Scientist: The target is the hydrogenase maturation protease from the Methanomada group.

Target sequence: MICVVGFGNLLLGDDGVGIRIIQRLKMMNLPNYVDVIDAGACGAILFSLIEKYDKIIVVDAVRSNHEIERIILMKASEIMKANERYYFSGHDLNLLDIFSMIESIYSDNLLDKICIIGVKIQKIEESLELSEKIMKSMEKTVNLITTNFLNEGDEIWKNH

Starting binder sequence: MSEIEKKIKKLSDLLSKFLRENFRNNDGNIDEIIEVKLSPLGKPHKITVGQLLEVAKEFVIAKKTKNPEEKLKRLEETMEMLEEYAAQ

Predicted complex (target, then binder):
């Protein structure tokens, strides 16, 4: 079982990109072993998902004070080692805090179930629309997910 | 293993097991009320997912504390926090 879970806020412009990706994926004809979940800002759902699914793809907006790629693709354990270089959306719950809780409450092995696709954004502002730049990033991310993540042999799930 | 290290391990294992068992099947809503037991034969208590998250945050801080005496104190305070939420 594979879960694609999106976080964000549709009322905050580009910060909603994770949810927009989820909305796009829900319109597609995906395999029956793939679930697609709109989590909004509710990071605590990850505790339920890590026991139910073999692989979890988190999709969220990301910001950084450092130069980063427009779309980042990392395991949860790798992001936690990045010395706070990445700031994910989620006003109510910080995803890095949730990952830290998972690590502390469970063995490190459960974090290996989680991969993050972060879409780089510049700012959070009130808007019901994605900027044109982030709309293009959304389209690339949907394609990335459907071609590289939803099959059991995919390299992203291999531990190197 | 020292007595303080034994207490740390016992309390840490107890809290981590409690947190794992009670985060299972939540829907992510911090206002959701869940039933928890503080002991296997005890009566159930009601807390919110948000309260469970606050306990988990304090547990993480305790787990990352390196000084053994301070770590034990934080684990004990985490358990007291849980007991206070359950008593409400």

Colleague: Nothing here comes from an assay; all structures and effects on binding are a model's predictions.

Scientist: Suppose the binder gets F23L. What happens to binding?

Colleague: Predicted binding increases, making this the best design so far. Leucine in helix 1 rests against target F47, as phenylalanine did, and binder N26 settles onto target A44 while binder L53 leaves it. The smaller hydrophobic side chain may fit more comfortably.

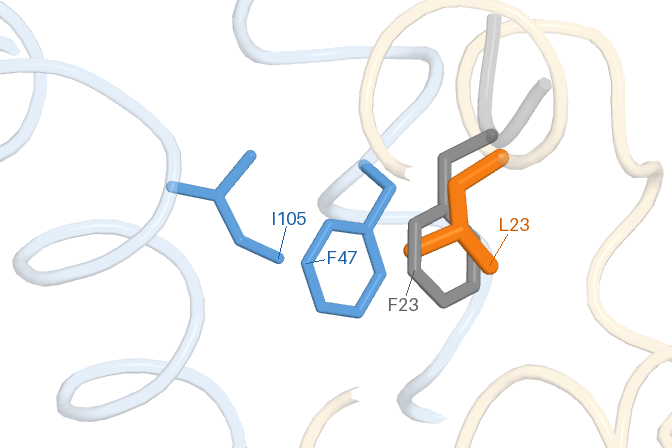
F23L beside target F47 and I105, with the old side chain gray, the new one orange and target residues blue. Throughout, dashed lines are the polar contacts of just the one model drawn; the description keeps to bonds found in a majority of the models.

Scientist: With L23 kept, does N26A undermine what the binder does well?

Colleague: No, it is predicted to keep pace, though it isn't adopted. The loop asparagine hydrogen-bonds to target A44 and S48, whereas alanine only grazes target A44 and I45. New contacts, including binder D27 against target I45, may compensate.

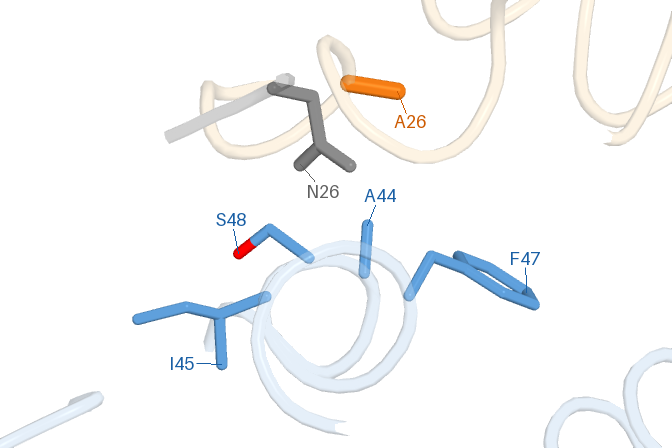
N26A with target A44, I45, F47 and S48.

Scientist: After L19T, does the binder hold the target more or less avidly?

Colleague: Less avidly, the model suggests. Leucine in helix 1 lies against target I105, which threonine hardly reaches. A short, polar side chain is probably a poor partner for that hydrophobic residue.

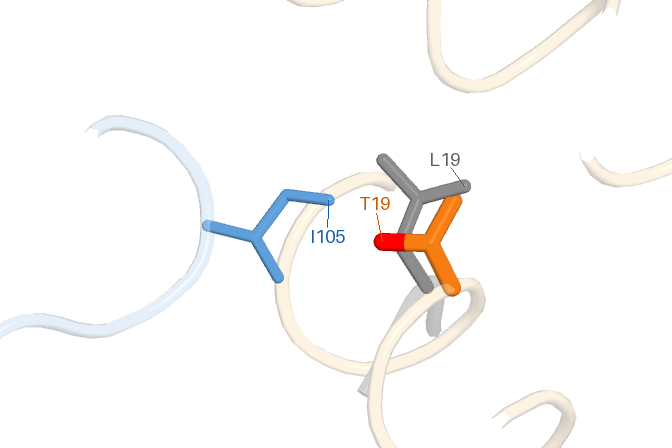
L19T with target I105.

Scientist: Is A56W a gain-of-affinity substitution?

Colleague: No, predicted affinity falls sharply. Alanine in helix 2 sits against target M101, and with tryptophan the binder cannot be placed reliably. The large ring presumably lacks room.

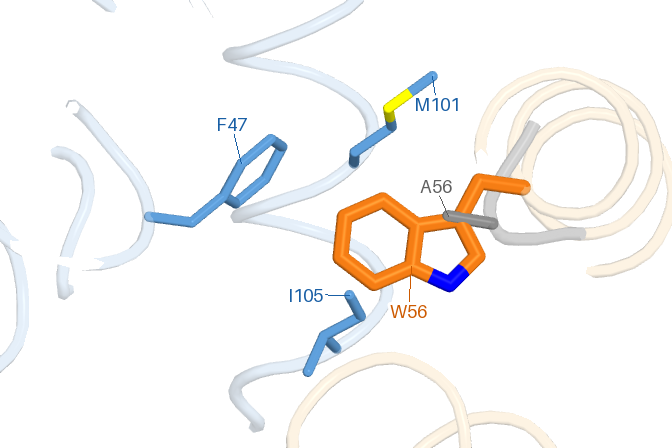
A56W with target F47, M101 and I105.

Scientist: What happens to binding with G28W?

Colleague: It is predicted to decrease. The loop glycine only skims the surface, while tryptophan covers target C42, A44 and F47 and hydrogen-bonds to the A44 backbone. But binder N26 loses bonds to target A44 and S48, so the added bulk may distort the loop.

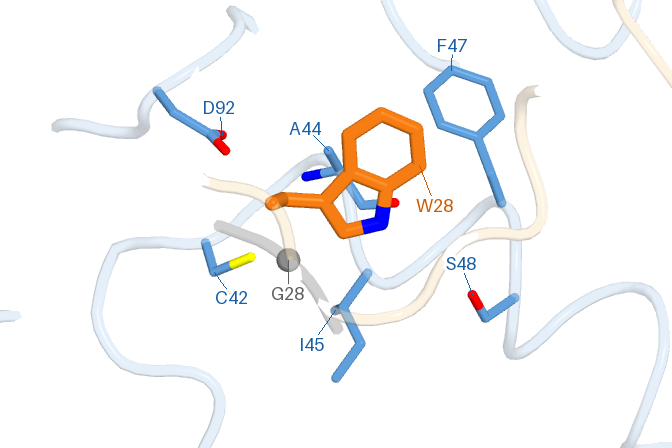
G28W with target C42, A44, F47 and S48.

Scientist: Does L19Q undermine the best design so far?

Colleague: Yes, severely, by the prediction. Leucine's contact with target I105 gives way to a complex with no dependable arrangement. As with threonine, the likely trouble is polarity at a hydrophobic spot.

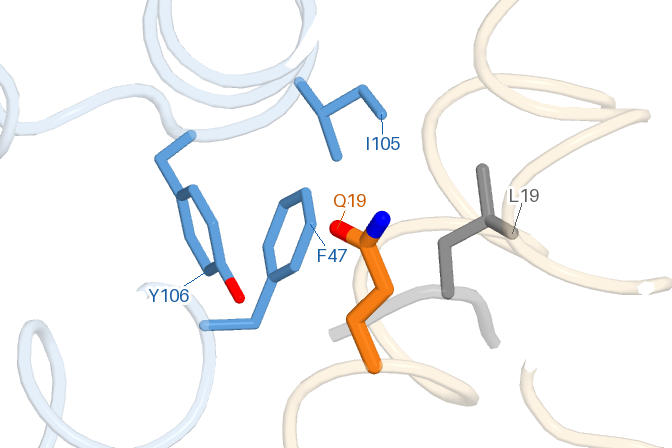
L19Q with target F47, I105 and Y106.

Scientist: Is binding tighter or looser after D27V?

Colleague: Looser, as modelled. The loop aspartate brushes target I45, whereas valine leans on target A44, and binder N26 loses its hold there. Branched valine may favor a less suitable loop shape.

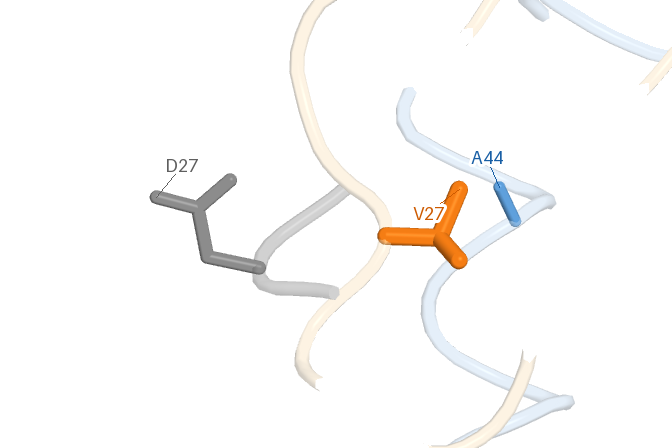
D27V near target A44, with the old binder superimposed on the new pose.

Scientist: Does N26Y gain affinity?

Colleague: No, it reduces predicted affinity. Tyrosine still touches target A44, but trades asparagine's hydrogen bonds to target A44 and S48 for one to target D92. Since alanine gives up those bonds without penalty, ring size is the likelier problem.

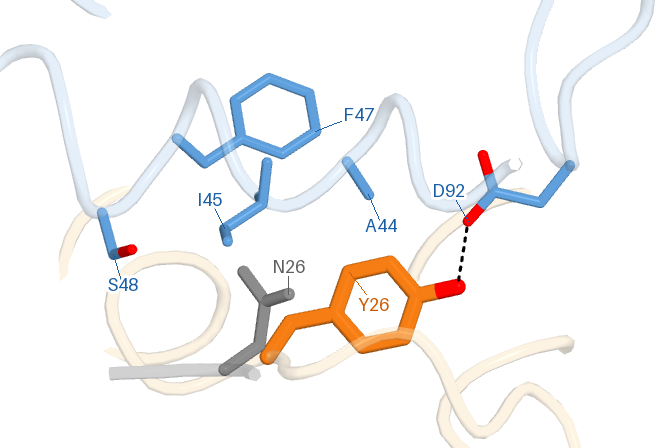
N26Y with target A44, S48 and D92.

Scientist: And if N26F goes in, what does binding do?

Colleague: Computed binding decreases. Phenylalanine lies against target C42 and A44 and keeps the backbone bond to target S48, but the bond to A44 goes, as does binder R24's to S48. Again, a ring seems to suit this loop poorly.

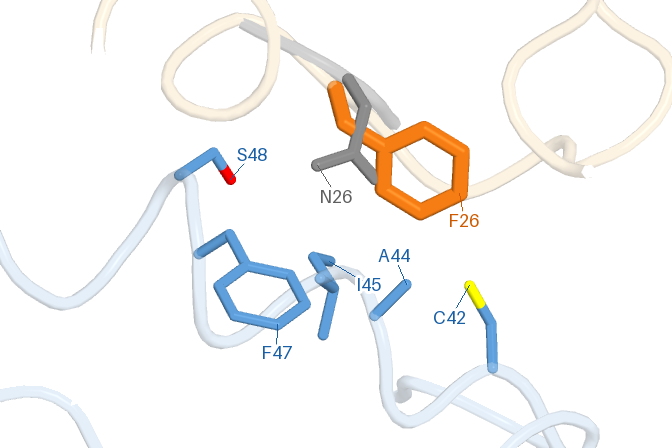
N26F with target C42, A44 and S48.

Scientist: Does V60I undermine the interface?

Colleague: Yes, predicted binding weakens. Both side chains reach from helix 2 to target S100 and M101, and binder R20 even gains a hydrogen bond to the target I105 backbone. The contacts don't explain the decline.

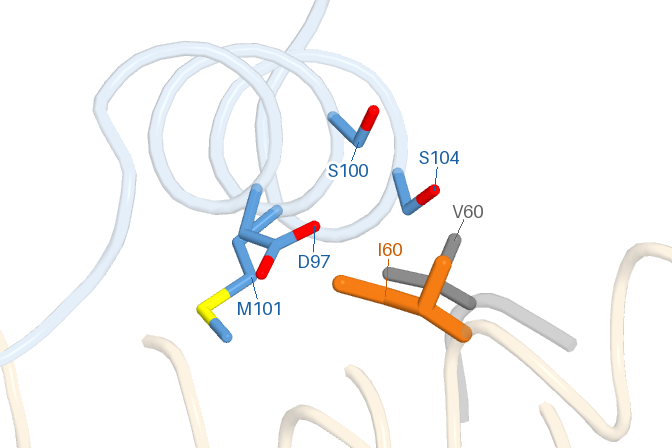
V60I with target D97, S100, M101 and S104.

Scientist: After K64L, is binding more or less avid?

Colleague: Far less avid, the model predicts. Lysine in helix 2 lightly touches target S100, while leucine finds no lasting partner. This edge may prefer a charged or polar residue, though so faint a contact hardly explains the size of the drop.

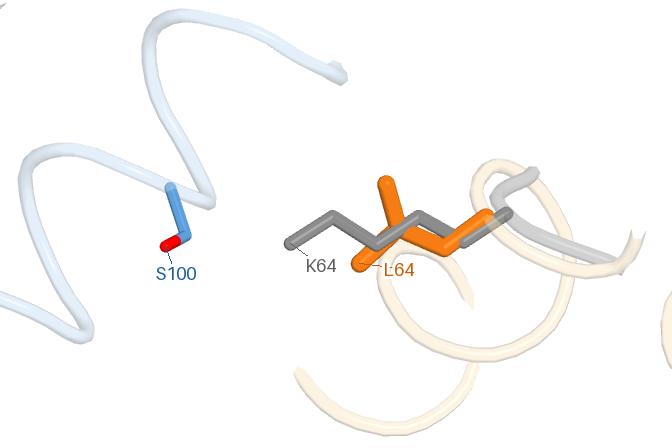
K64L with target S100.

Scientist: Is L19F a gain-of-affinity substitution?

Colleague: Yes, predicted affinity improves, and F23L+L19F becomes the best design so far. Phenylalanine keeps leucine's contact with target I105. Binder R20 gains a hydrogen bond to that residue's backbone, the binder L23 backbone bonds to target S48, and binder K63 meets target S104. A larger hydrophobic group may seat the helices better.

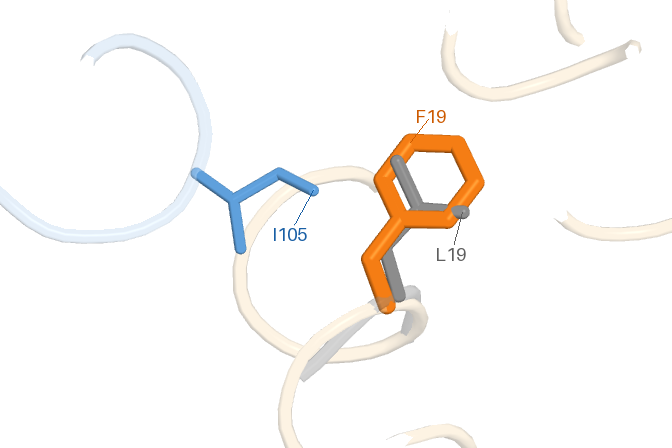
L19F with target I105.

Scientist: Suppose N26F goes into this F23L+L19F design. What happens?

Colleague: Predicted binding drops steeply. The ring spreads over target C42, A44 and I45, but asparagine's side-chain bonds to target A44 and S48 vanish, along with the backbone bonds from binder L23 and R24 to S48. Its bulk may pry the end of helix 1 away.

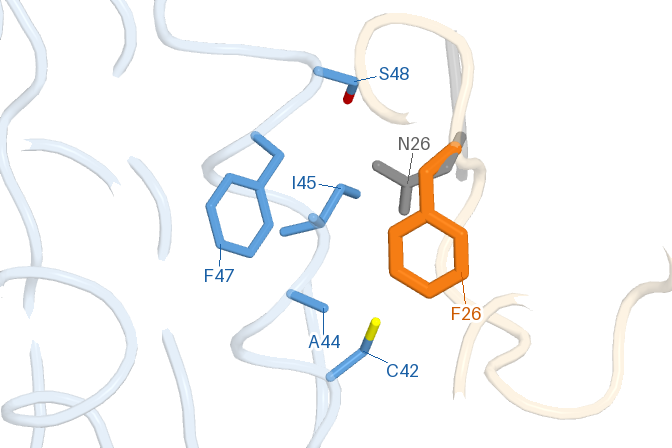
N26F with target C42, A44, I45 and S48.

Scientist: Does L23K undermine what already works?

Colleague: Yes, the predicted loss is large. Lysine abandons leucine's partner, target F47, for target S48 and E51, and binder R20 loses target I105 and Y106. Replacing a hydrophobic anchor with a charge appears to shift helix 1.

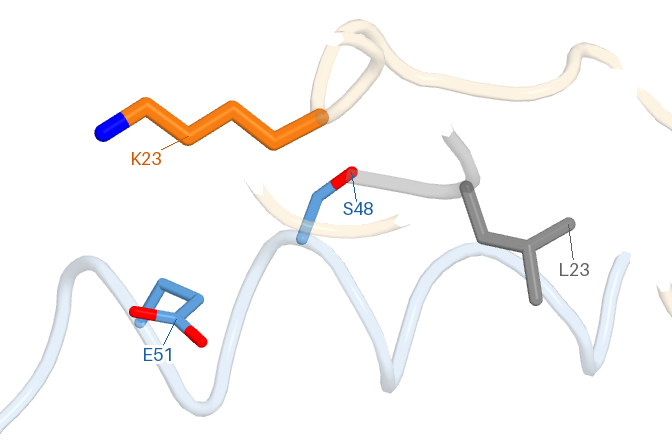
L23K near target S48 and E51, with the old binder superimposed on the new pose.

Scientist: Does the K63M variant bind more or less tightly?

Colleague: Much less tightly, as computed. Lysine in helix 2 rests on target S104, which methionine scarcely touches, and binder R20 lets go of target I105. As at binder position 64, a hydrophobic replacement may be ill suited to a polar edge.

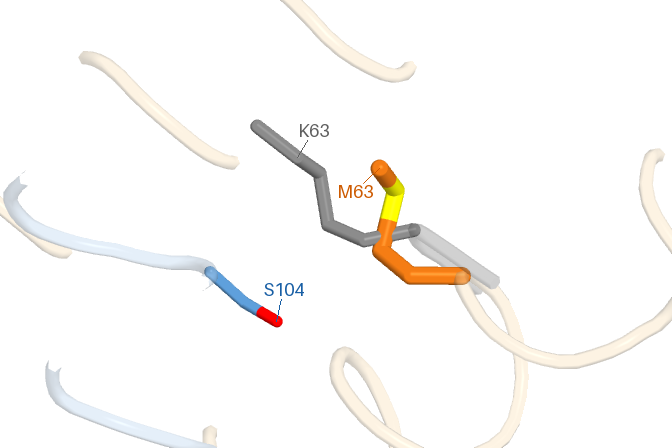
K63M with target S104.

Scientist: Does A56V raise affinity?

Colleague: Yes, modelled affinity rises, so F23L+L19F+A56V is now the best design so far. Valine sits against target M101 as alanine did, though binder K63 slips off target S104. It plausibly fills a small space that cannot hold tryptophan.

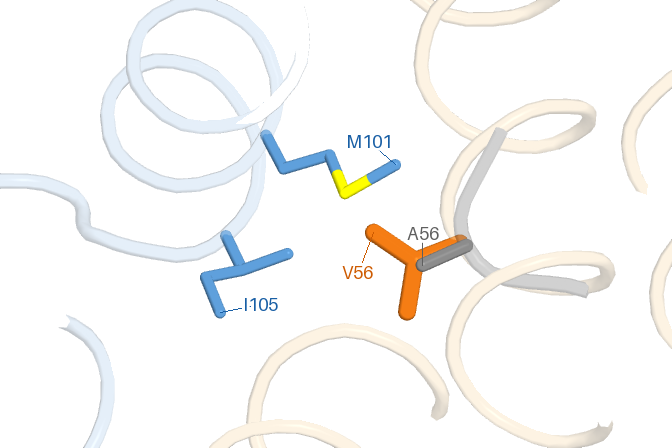
A56V with target M101 and I105.

Scientist: If V49R is added to those three, what happens to binding?

Colleague: It is expected to fall sharply. Either residue at this helix 2 position only brushes target A44, but with arginine, binder N26 loses its packing and hydrogen bond there. The long, charged side chain may disturb the neighboring loop.

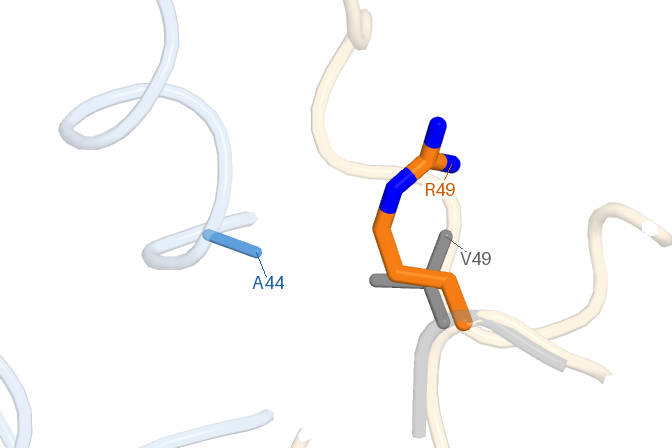
V49R with target A44.

Scientist: Does F59Y undermine the best design so far?

Colleague: No, predicted binding keeps pace, and phenylalanine stays. In helix 2 it contacts target S104 and I105, while tyrosine keeps only S104. The added hydroxyl seems tolerated without bringing a benefit.

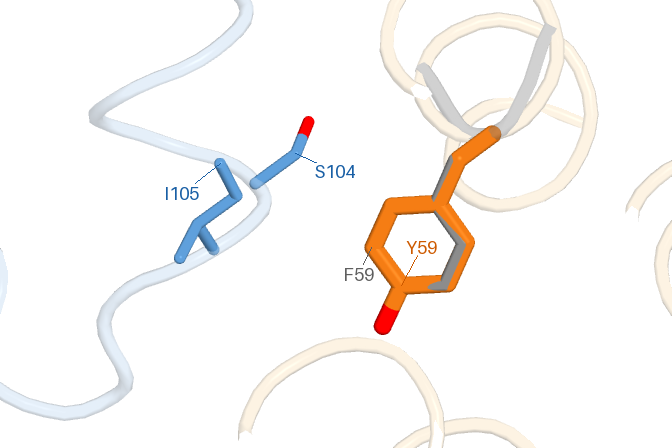
F59Y with target S104 and I105.

Scientist: Which design is best overall?

Colleague: F23L+L19F+A56V, which is predicted to bind far better than the starting design, with a confidently modelled interface.

Its sequence: MSEIEKKIKKLSDLLSKFFRENLRNNDGNIDEIIEVKLSPLGKPHKITVGQLLEVVKEFVIAKKTKNPEEKLKRLEETMEMLEEYAAQ

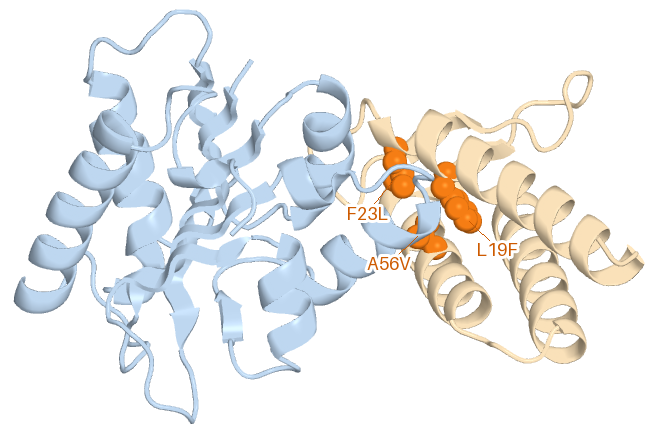
The whole final complex, with the target pale blue, the binder pale orange and side chains that differ from the start as orange spheres.

Scientist: So what does this target want from a binder?

Colleague: The predictions favor hydrophobic side chains of well-matched size: on the binder, phenylalanine at 19 against target I105, leucine at 23 against target F47, and valines at 56 and 60 against target M101. Binder L53 also covers target F47, and either phenylalanine or tyrosine serves at 59.

Around that core, binder R20 hydrogen-bonds to the target I105 backbone, and binder R24 and K57 form salt bridges with target E51 and D97 respectively, although no variant tests those three directly. Binder position 26 does best when compact, with asparagine bonding to target A44 and S48 and alanine doing about as well.

On the binder, the predictions argue against polar or charged residues at 19 and 23, arginine at 49, oversized side chains at 56 and 60, and hydrophobic replacements for K63 and K64. They also disfavor rings at 26 or 28 and valine at 27, even where these make new contacts.